Single-residue variants of a nanobody against soluble cytochrome b562

The target was soluble cytochrome b562 from Enterobacterales: MKKTLKVLAALTLLGASSWAMAAELADDMDTLAANYKIVLKTDSTDTFKQSLQNMRAAAMDAQKGTPPKLESKAPDSPEMKEFRQGLATLIGQIDQSMALANQGKLEDARKVAEGFKQTRDANHKKFR

The starting nanobody, numbered sequentially rather than by an antibody scheme, was: QLQLQESGPGLVKPSETLSLTCTVSGGSVSDAVESWSWIRQPPGKGLEWIGHISHNGIAHYNPSLKNRVTISVDTSKNQFSLKLSSVTAADTAVYYCARVEALSGRYTSRGQGTLVTVSS

The two are predicted to dock like this:
Amino acid sequence: MKKTLKVLAALTLLGASSWAMAAELADDMDTLAANYKIVLKTDSTDTFKQSLQNMRAAAMDAQKGTPPKLESKAPDSPEMKEFRQGLATLIGQIDQSMALANQGKLEDARKVAEGFKQTRDANHKKFR
Amino acid sequence: QLQLQESGPGLVKPSETLSLTCTVSGGSVSDAVESWSWIRQPPGKGLEWIGHISHNGIAHYNPSLKNRVTISVDTSKNQFSLKLSSVTAADTAVYYCARVEALSGRYTSRGQGTLVTVSS
């Protein structure tokens, strides 16, 4: 549930669409970071799965956004494709981790989740 | 409170290797949640990401630097380092080390920076 989405949509209607999309993407990245900390620490399989679901939803939403540093690039630019591909890889890793958690293999699921950082780091320009 | 401090030579000759160390205090390079980054700002230009490294030694680099970059971590000294080989005048910049929050990519701490000049 994203409280900021309604506010961002209102700003988009007022002609701030690029700013509104950047703010929505920033919320998605904050959601990823917050839930990742839970995933790495929790002893609860139910909490682990819920945080993965939150991360998956944020990553799916982030694929629709444009990072501020790429606002001058075309949607089909190599940089935008790389951005979306990194998120798609992350979503696949989340699904792999979820499958292990559903089998009751929490430690194996966490080992897969430890790889999420490397996927994001590989595809991220760190000047925000 | 976490602090990051760059150290290394301020002058490097063309074709040589630029070598910098970042010393971390008030925190640990072994923290699995964070990544450790090098960035630079050439005179009159914007910030350029060089690369970053995780606690377990896995590093990622800016492809525009054409594999001239090595970043390493030394957990026993609580440091991470940068080596940039075959430097030219274009590598003259202020170099910063920084801590990066996993997944968000937000810089949560940054050093004061050190100027490295590449000159004959």
């Amino acid at each position: 549930m994203k409280k900021t989405l309604k506010v961002l949509a209102a700003l988009t209607l007022l002609g701030a669409s690029s700013w509104a999309m950047a703010a929505e993407l920033a919320d998605d990245m904050d959601t990823l970071a917050a839930n990742y900390k839970i995933v790495l620490k929790t002893d609860s399989t139910d909490t682990f799965k819920q945080s993965l679901q939150n991360m998956r939803a944020a990553a799916m939403d982030a694929q629709k956004g444009t990072p501020p540093k790429l606002e001058s690039k075309a949607p089909d630019s190599p940089e935008m494709k790389e951005f979306r591909q990194g998120l798609a890889t992350l979503i696949g890793q989340i699904d792999q981790s979820m499958a292990l958690a559903n089998q009751g293999k929490l430690e194996d699921a966490r080992k897969v989740a430890e790889g999420f950082k490397q996927t994001r780091d590989a595809n991220h320009k760190k000047f925000r | 409170q976490l602090q990051l401090q760059e150290s290394g030579p301020g002058l490097v000759k063309p074709s040589e290797t630029l070598s910098l160390t970042c010393t971390v205090s008030g925190g640990s390079v072994s923290d699995a949640v964070e990544s450790w980054s090098w960035i630079r700002q050439p005179p009159g230009k914007g910030l350029e990401w060089i690369g970053h490294i995780s606690h377990n030694g896995i590093a990622h680099y800016n492809p525009s630097l054409k594999n001239r970059v090595t970043i390493s971590v030394d957990t026993s000294k609580n440091q991470f380092s940068l080596k940039l080989s075959s430097v030219t005048a274009a590598d003259t910049a202020v170099y910063y080390c920084a801590r990066v929050e996993a997944l968000s990519g937000r810089y949560t701490s940054r050093g004061q920076g050190t100027l490295v000049t590449v000159s004959s």

Nothing was tested at the bench; all structures and effects on binding are a model's predictions.

The first variant carried G105→T in CDR3 of the binder. The starting design, which served as the reference, could not be placed reliably on the target, so the glycine's contacts were unknown. The variant was predicted to bind less tightly than the reference. Its placement was also uncertain, leaving no contacts to explain the difference.

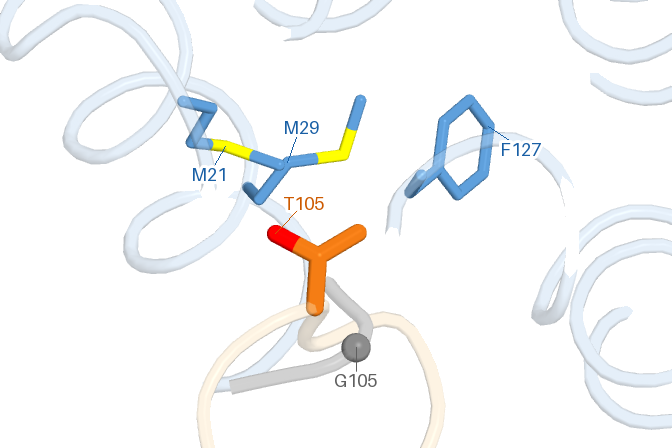
G105→T near target M21, M29 and F127, with the earlier binder laid onto the variant's pose (old residue gray, new side chain orange, target residues blue). These views use one predicted model apiece and draw its polar contacts as dashes; the discussion ignores those that don't recur across predictions.

R106→K exchanged one positive side chain for another in CDR3, again with no known contacts for the old residue. The modelled interaction suffered. Neither complex was well defined, so the cause remained open.

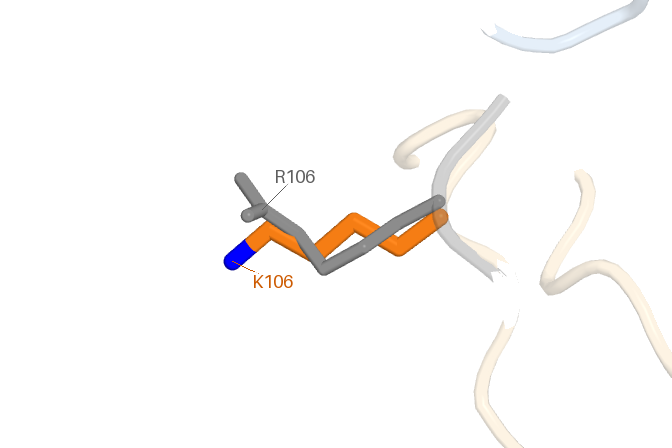
R106→K, with the earlier binder laid onto the variant's pose and no target residue near enough to draw.

G105→Q put a long polar side chain in place of the CDR3 glycine. The swap seemed to enhance predicted affinity, and this variant became the reference. The binder now had a well-defined position against the target's helices. Its Q105 lay against target R120 and H124 and hydrogen-bonded to H124 and the R120 backbone, while its own backbone bonded to target R128. Glutamine probably reached a surface that the shorter, branched threonine could not.

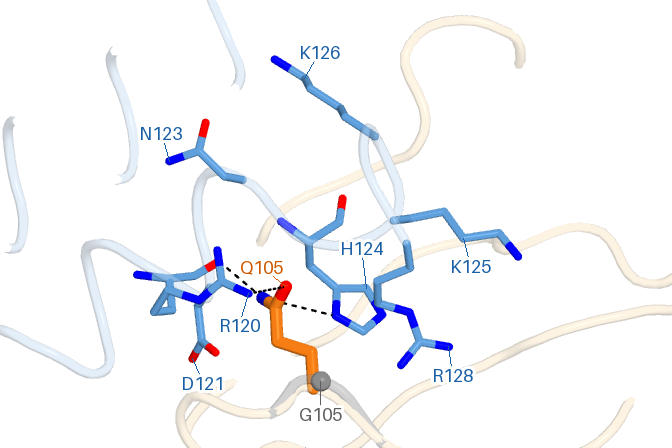
G105→Q with target residues including R120, H124 and R128.

S35→L, in CDR1, replaced a serine that hydrogen-bonded to target D121. With leucine in place, the binder was predicted to fall far short of the reference, and its position on the target became uncertain. A leucine side chain cannot donate a hydrogen bond to a carboxylate, and its bulk may also have crowded the site.

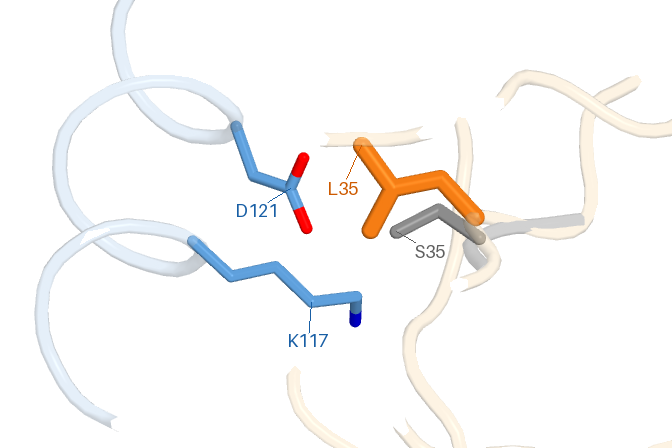
S35→L laid onto the reference pose, with target K117 and D121.

L103→Y changed a CDR3 leucine that nestled among target L32, Y36, F116 and R120 and bonded to R120 through its backbone. Computed binding was much worse. No reliable complex emerged, but a plausible reading is that the largely nonpolar pocket could not take a longer, rigid ring with a polar tip.

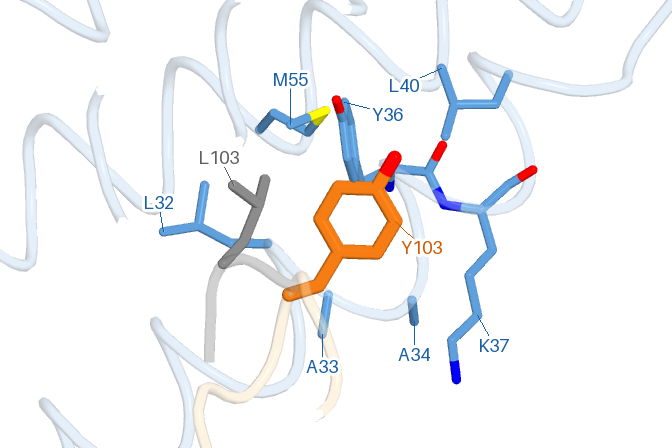
L103→Y laid onto the reference pose, with target residues including L32, Y36 and M55.

S35→D placed an acid at the CDR1 serine that bonded to target D121. The swap weakened predicted binding, though less severely than leucine had, and left the binding mode unresolved. Aspartate is closer to serine in size, but it probably set one negative charge against another where a hydrogen bond had been.

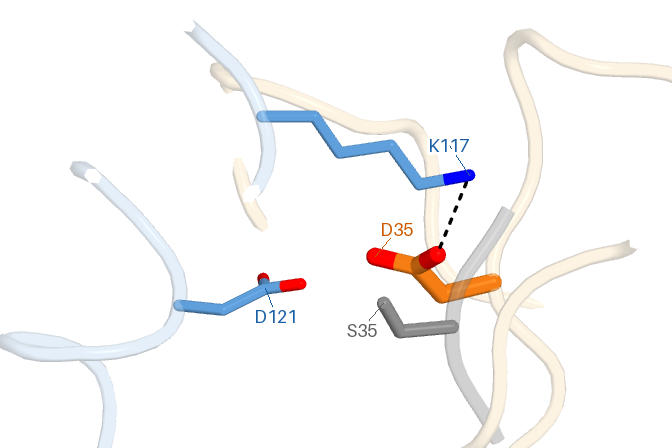
S35→D with target K117 and D121.

A32→D altered a CDR1 alanine that only grazed target K117. The resulting complex was predicted to be far less tight than that of the reference, and its geometry was unreliable. A nearby lysine might seem to invite an acid, but the charge may have been poorly placed for pairing or may have disturbed the loop.

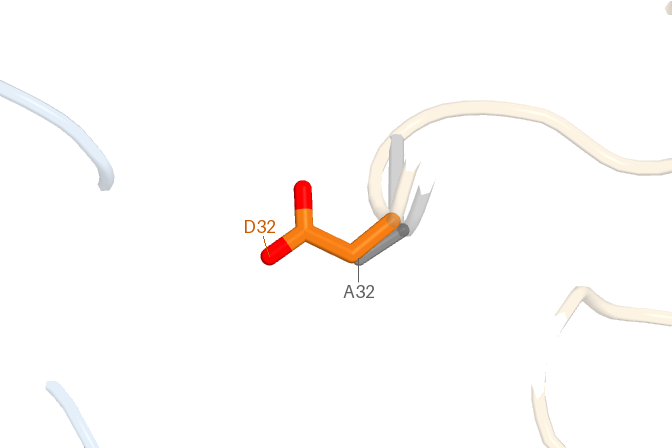
A32→D laid onto the reference pose, with no target residue near enough to draw.

S104→G removed a CDR3 side chain that rested on target M29. The modelled interaction suffered badly, and the binder no longer had a clear placement. Besides giving up that contact, glycine may have loosened the backbone between binder L103 and Q105, both of which engaged the target.

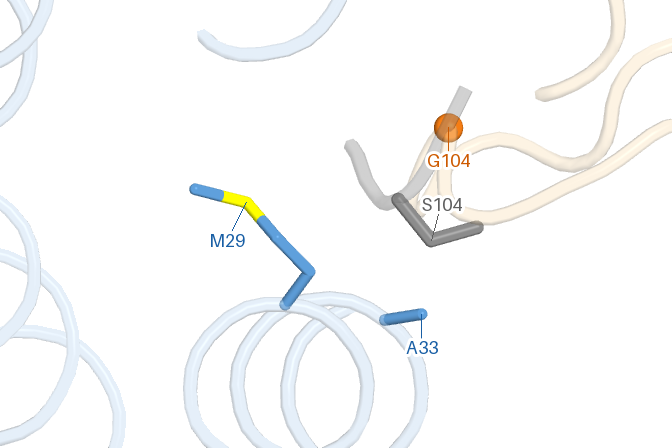
S104→G laid onto the reference pose, with target M29 and A33.

V33→A trimmed a CDR1 valine in marginal contact with target L40 and K117. This appeared to raise predicted affinity, and the swap joined G105→Q in the reference. Binder A33 now touched target K37, and H55 in CDR2 gained a hydrogen bond to target K117. The smaller side chain may have let the neighbouring loops settle more closely against the helices.

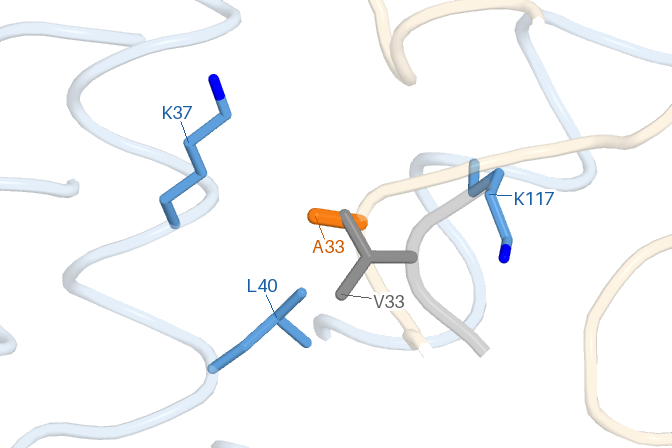
V33→A with target K37, L40 and K117.

S35→H introduced an imidazole ring at the CDR1 serine paired with target D121. With histidine there, the binder greatly underperformed the reference in the predictions and could not be positioned with confidence. Histidine can donate a hydrogen bond, so the result suggested that small size mattered here as well as polarity.

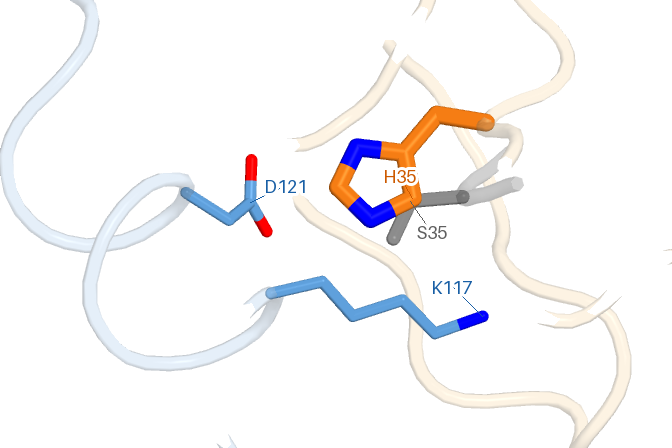
S35→H with target K117 and D121.

L103→T put a smaller, polar residue at the CDR3 position enclosed by target L32, Y36, F116 and R120. Predicted binding worsened sharply, and no dependable contacts could be assigned. Threonine probably underfilled the pocket while bringing a hydroxyl into nonpolar surroundings.

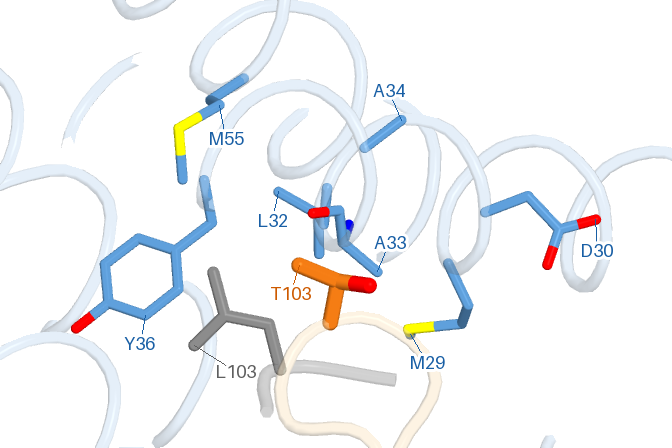
L103→T laid onto the reference pose, with target residues including L32, Y36 and M55.

S54→E, in CDR2, replaced a serine that hydrogen-bonded to target Q118. The swap greatly weakened modelled binding and left the complex ill defined. Although target K117 offered a positive charge nearby, glutamate may have been too long for a site suited to a short hydroxyl side chain.

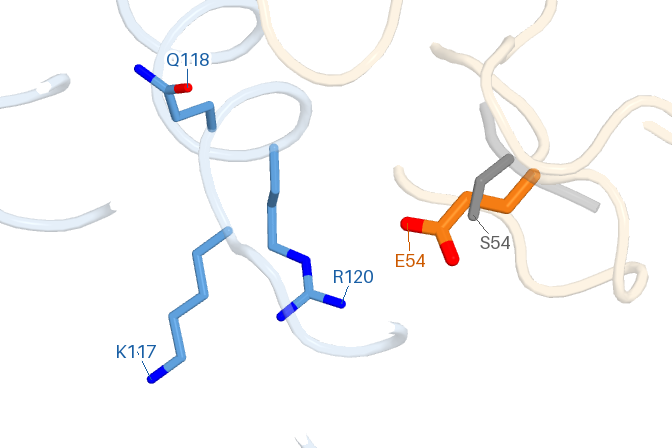
S54→E with target K117, Q118 and R120.

Q105→M exchanged the CDR3 glutamine, which in this reference lay against target R120 and bonded to its backbone, for a nonpolar residue of similar length. The variant was predicted to bind about as tightly as the reference, and glutamine was retained. Binder M105 rested against target R120 and H124, and binder S54 gained a hydrogen bond to target K117. Taken with the glycine and threonine results, this suggested that reach and packing mattered more at position 105 than the amide itself.

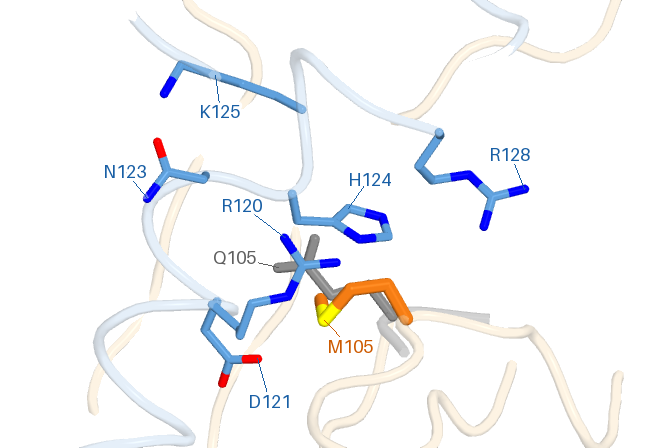
Q105→M with target residues including R120, H124 and R128.

L103→V shortened the CDR3 side chain held by target L32, Y36, F116 and R120 while keeping it nonpolar. The computed interaction suffered heavily, with no trustworthy binding geometry. Hydrophobicity alone therefore seemed insufficient: valine and threonine were probably too short, and tyrosine too large.

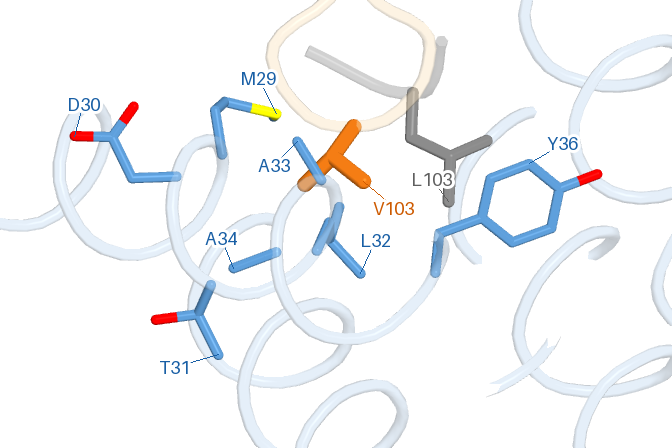
L103→V laid onto the reference pose, with target residues including M29, L32 and Y36.

S54→L placed a hydrophobic side chain at the CDR2 serine bonded to target Q118. It seemed to diminish predicted affinity greatly, and the binder's placement became doubtful. Leucine and glutamate differ in polarity but both exceed serine in size, which pointed to crowding, loss of the hydroxyl, or both.

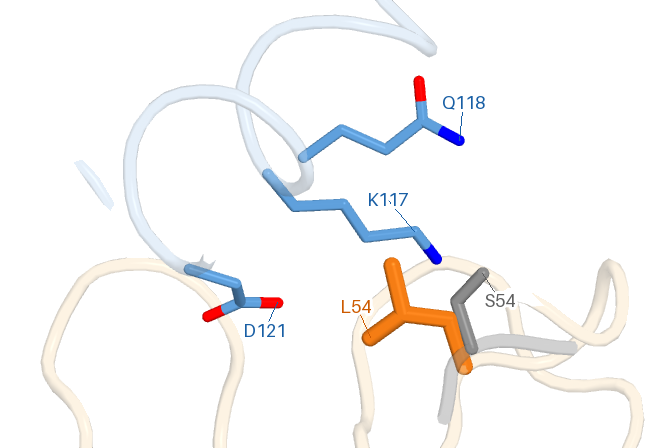
S54→L with target K117, Q118 and D121.

E101→D removed a methylene from a CDR3 glutamate that lay over target A33 and formed a salt bridge with target K37. With aspartate in place, the binder was expected to perform far below the reference. The salt bridge survived, but the contact with target A33 did not. Binder A102 also lost touch with target Y36, S54 traded its bond to target Q118 for packing against K117, and Q105 bonded to target D121 instead of the R120 backbone. Holding the salt bridge with a shorter side chain may have pulled the wider interface out of register.

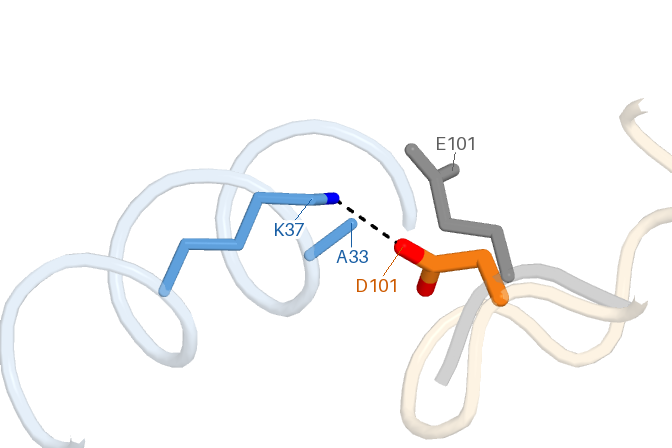
E101→D with target A33 and K37.

H52→L changed a CDR2 histidine that made only glancing contact with target D121. Predicted binding improved greatly, and the variant became the reference. Binder L52 packed against target D121 and H124, while new hydrogen bonds joined binder S54 to target K117 and binder Y107 to target H124. Leucine probably fitted this helical surface better than the flat, polar ring, allowing the surrounding residues to close in.

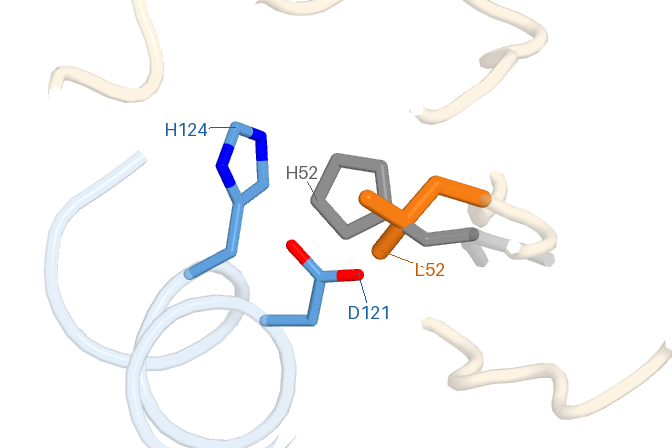
H52→L with target D121 and H124.

A32→W put a large aromatic group on the CDR1 alanine, whose backbone by now hydrogen-bonded to target K117. The swap severely weakened computed binding, and no reliable arrangement was found. As with aspartate, a larger side chain may have kept this part of the loop from approaching the target.

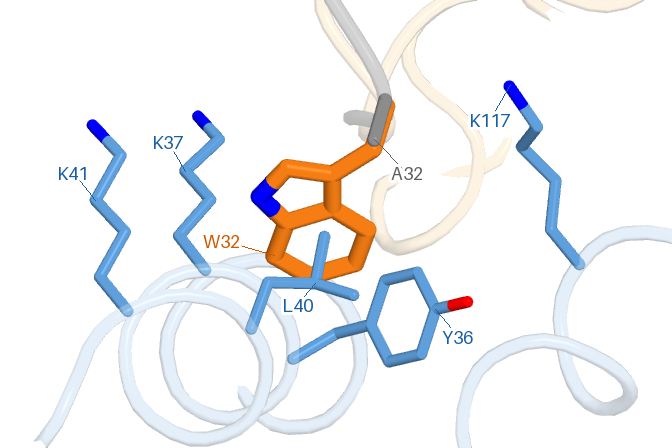
A32→W laid onto the reference pose, with target residues including Y36, L40 and K117.

The best design overall carried V33→A + H52→L + G105→Q and was predicted to bind far better than the starting nanobody, with a confidently modelled interface. Its sequence was: QLQLQESGPGLVKPSETLSLTCTVSGGSVSDAAESWSWIRQPPGKGLEWIGLISHNGIAHYNPSLKNRVTISVDTSKNQFSLKLSSVTAADTAVYYCARVEALSQRYTSRGQGTLVTVSS

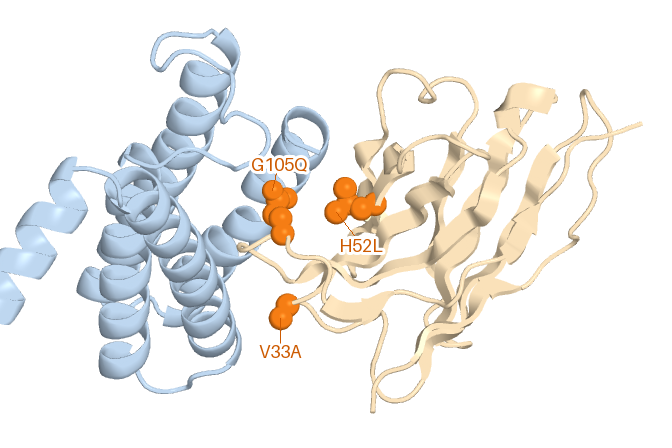
The whole final complex, with the target pale blue, the binder pale orange and the side chains that differ from the start as orange spheres.

Taken together, the predictions favored a binder that anchored CDR3 against the target's helices with closely fitted side chains. Leucine was preferred at binder position 103, where it finally sat among target L32, Y36, M55, L90, F116 and R120. Around it, the predictions favored glutamate at 101 to reach target K37, serine over glycine at 104 against target M29, and a long side chain, glutamine or methionine, at 105 along target R120 and H124. Binder R106 formed a salt bridge with target D30 in the final model, although its advantage over lysine was seen only between uncertain complexes.

Outside CDR3, the predictions favored leucine at binder position 52 against target D121 and H124, and small residues at the other positions tested: alanine at 32 and 33, serine at 35 to bond with target D121, and serine at 54 to bond with target K117 and Q118. They disfavored added bulk or negative charge at 32, 35 and 54, even with a target lysine nearby, as well as a shorter acid at 101 and shorter side chains or tyrosine at 103.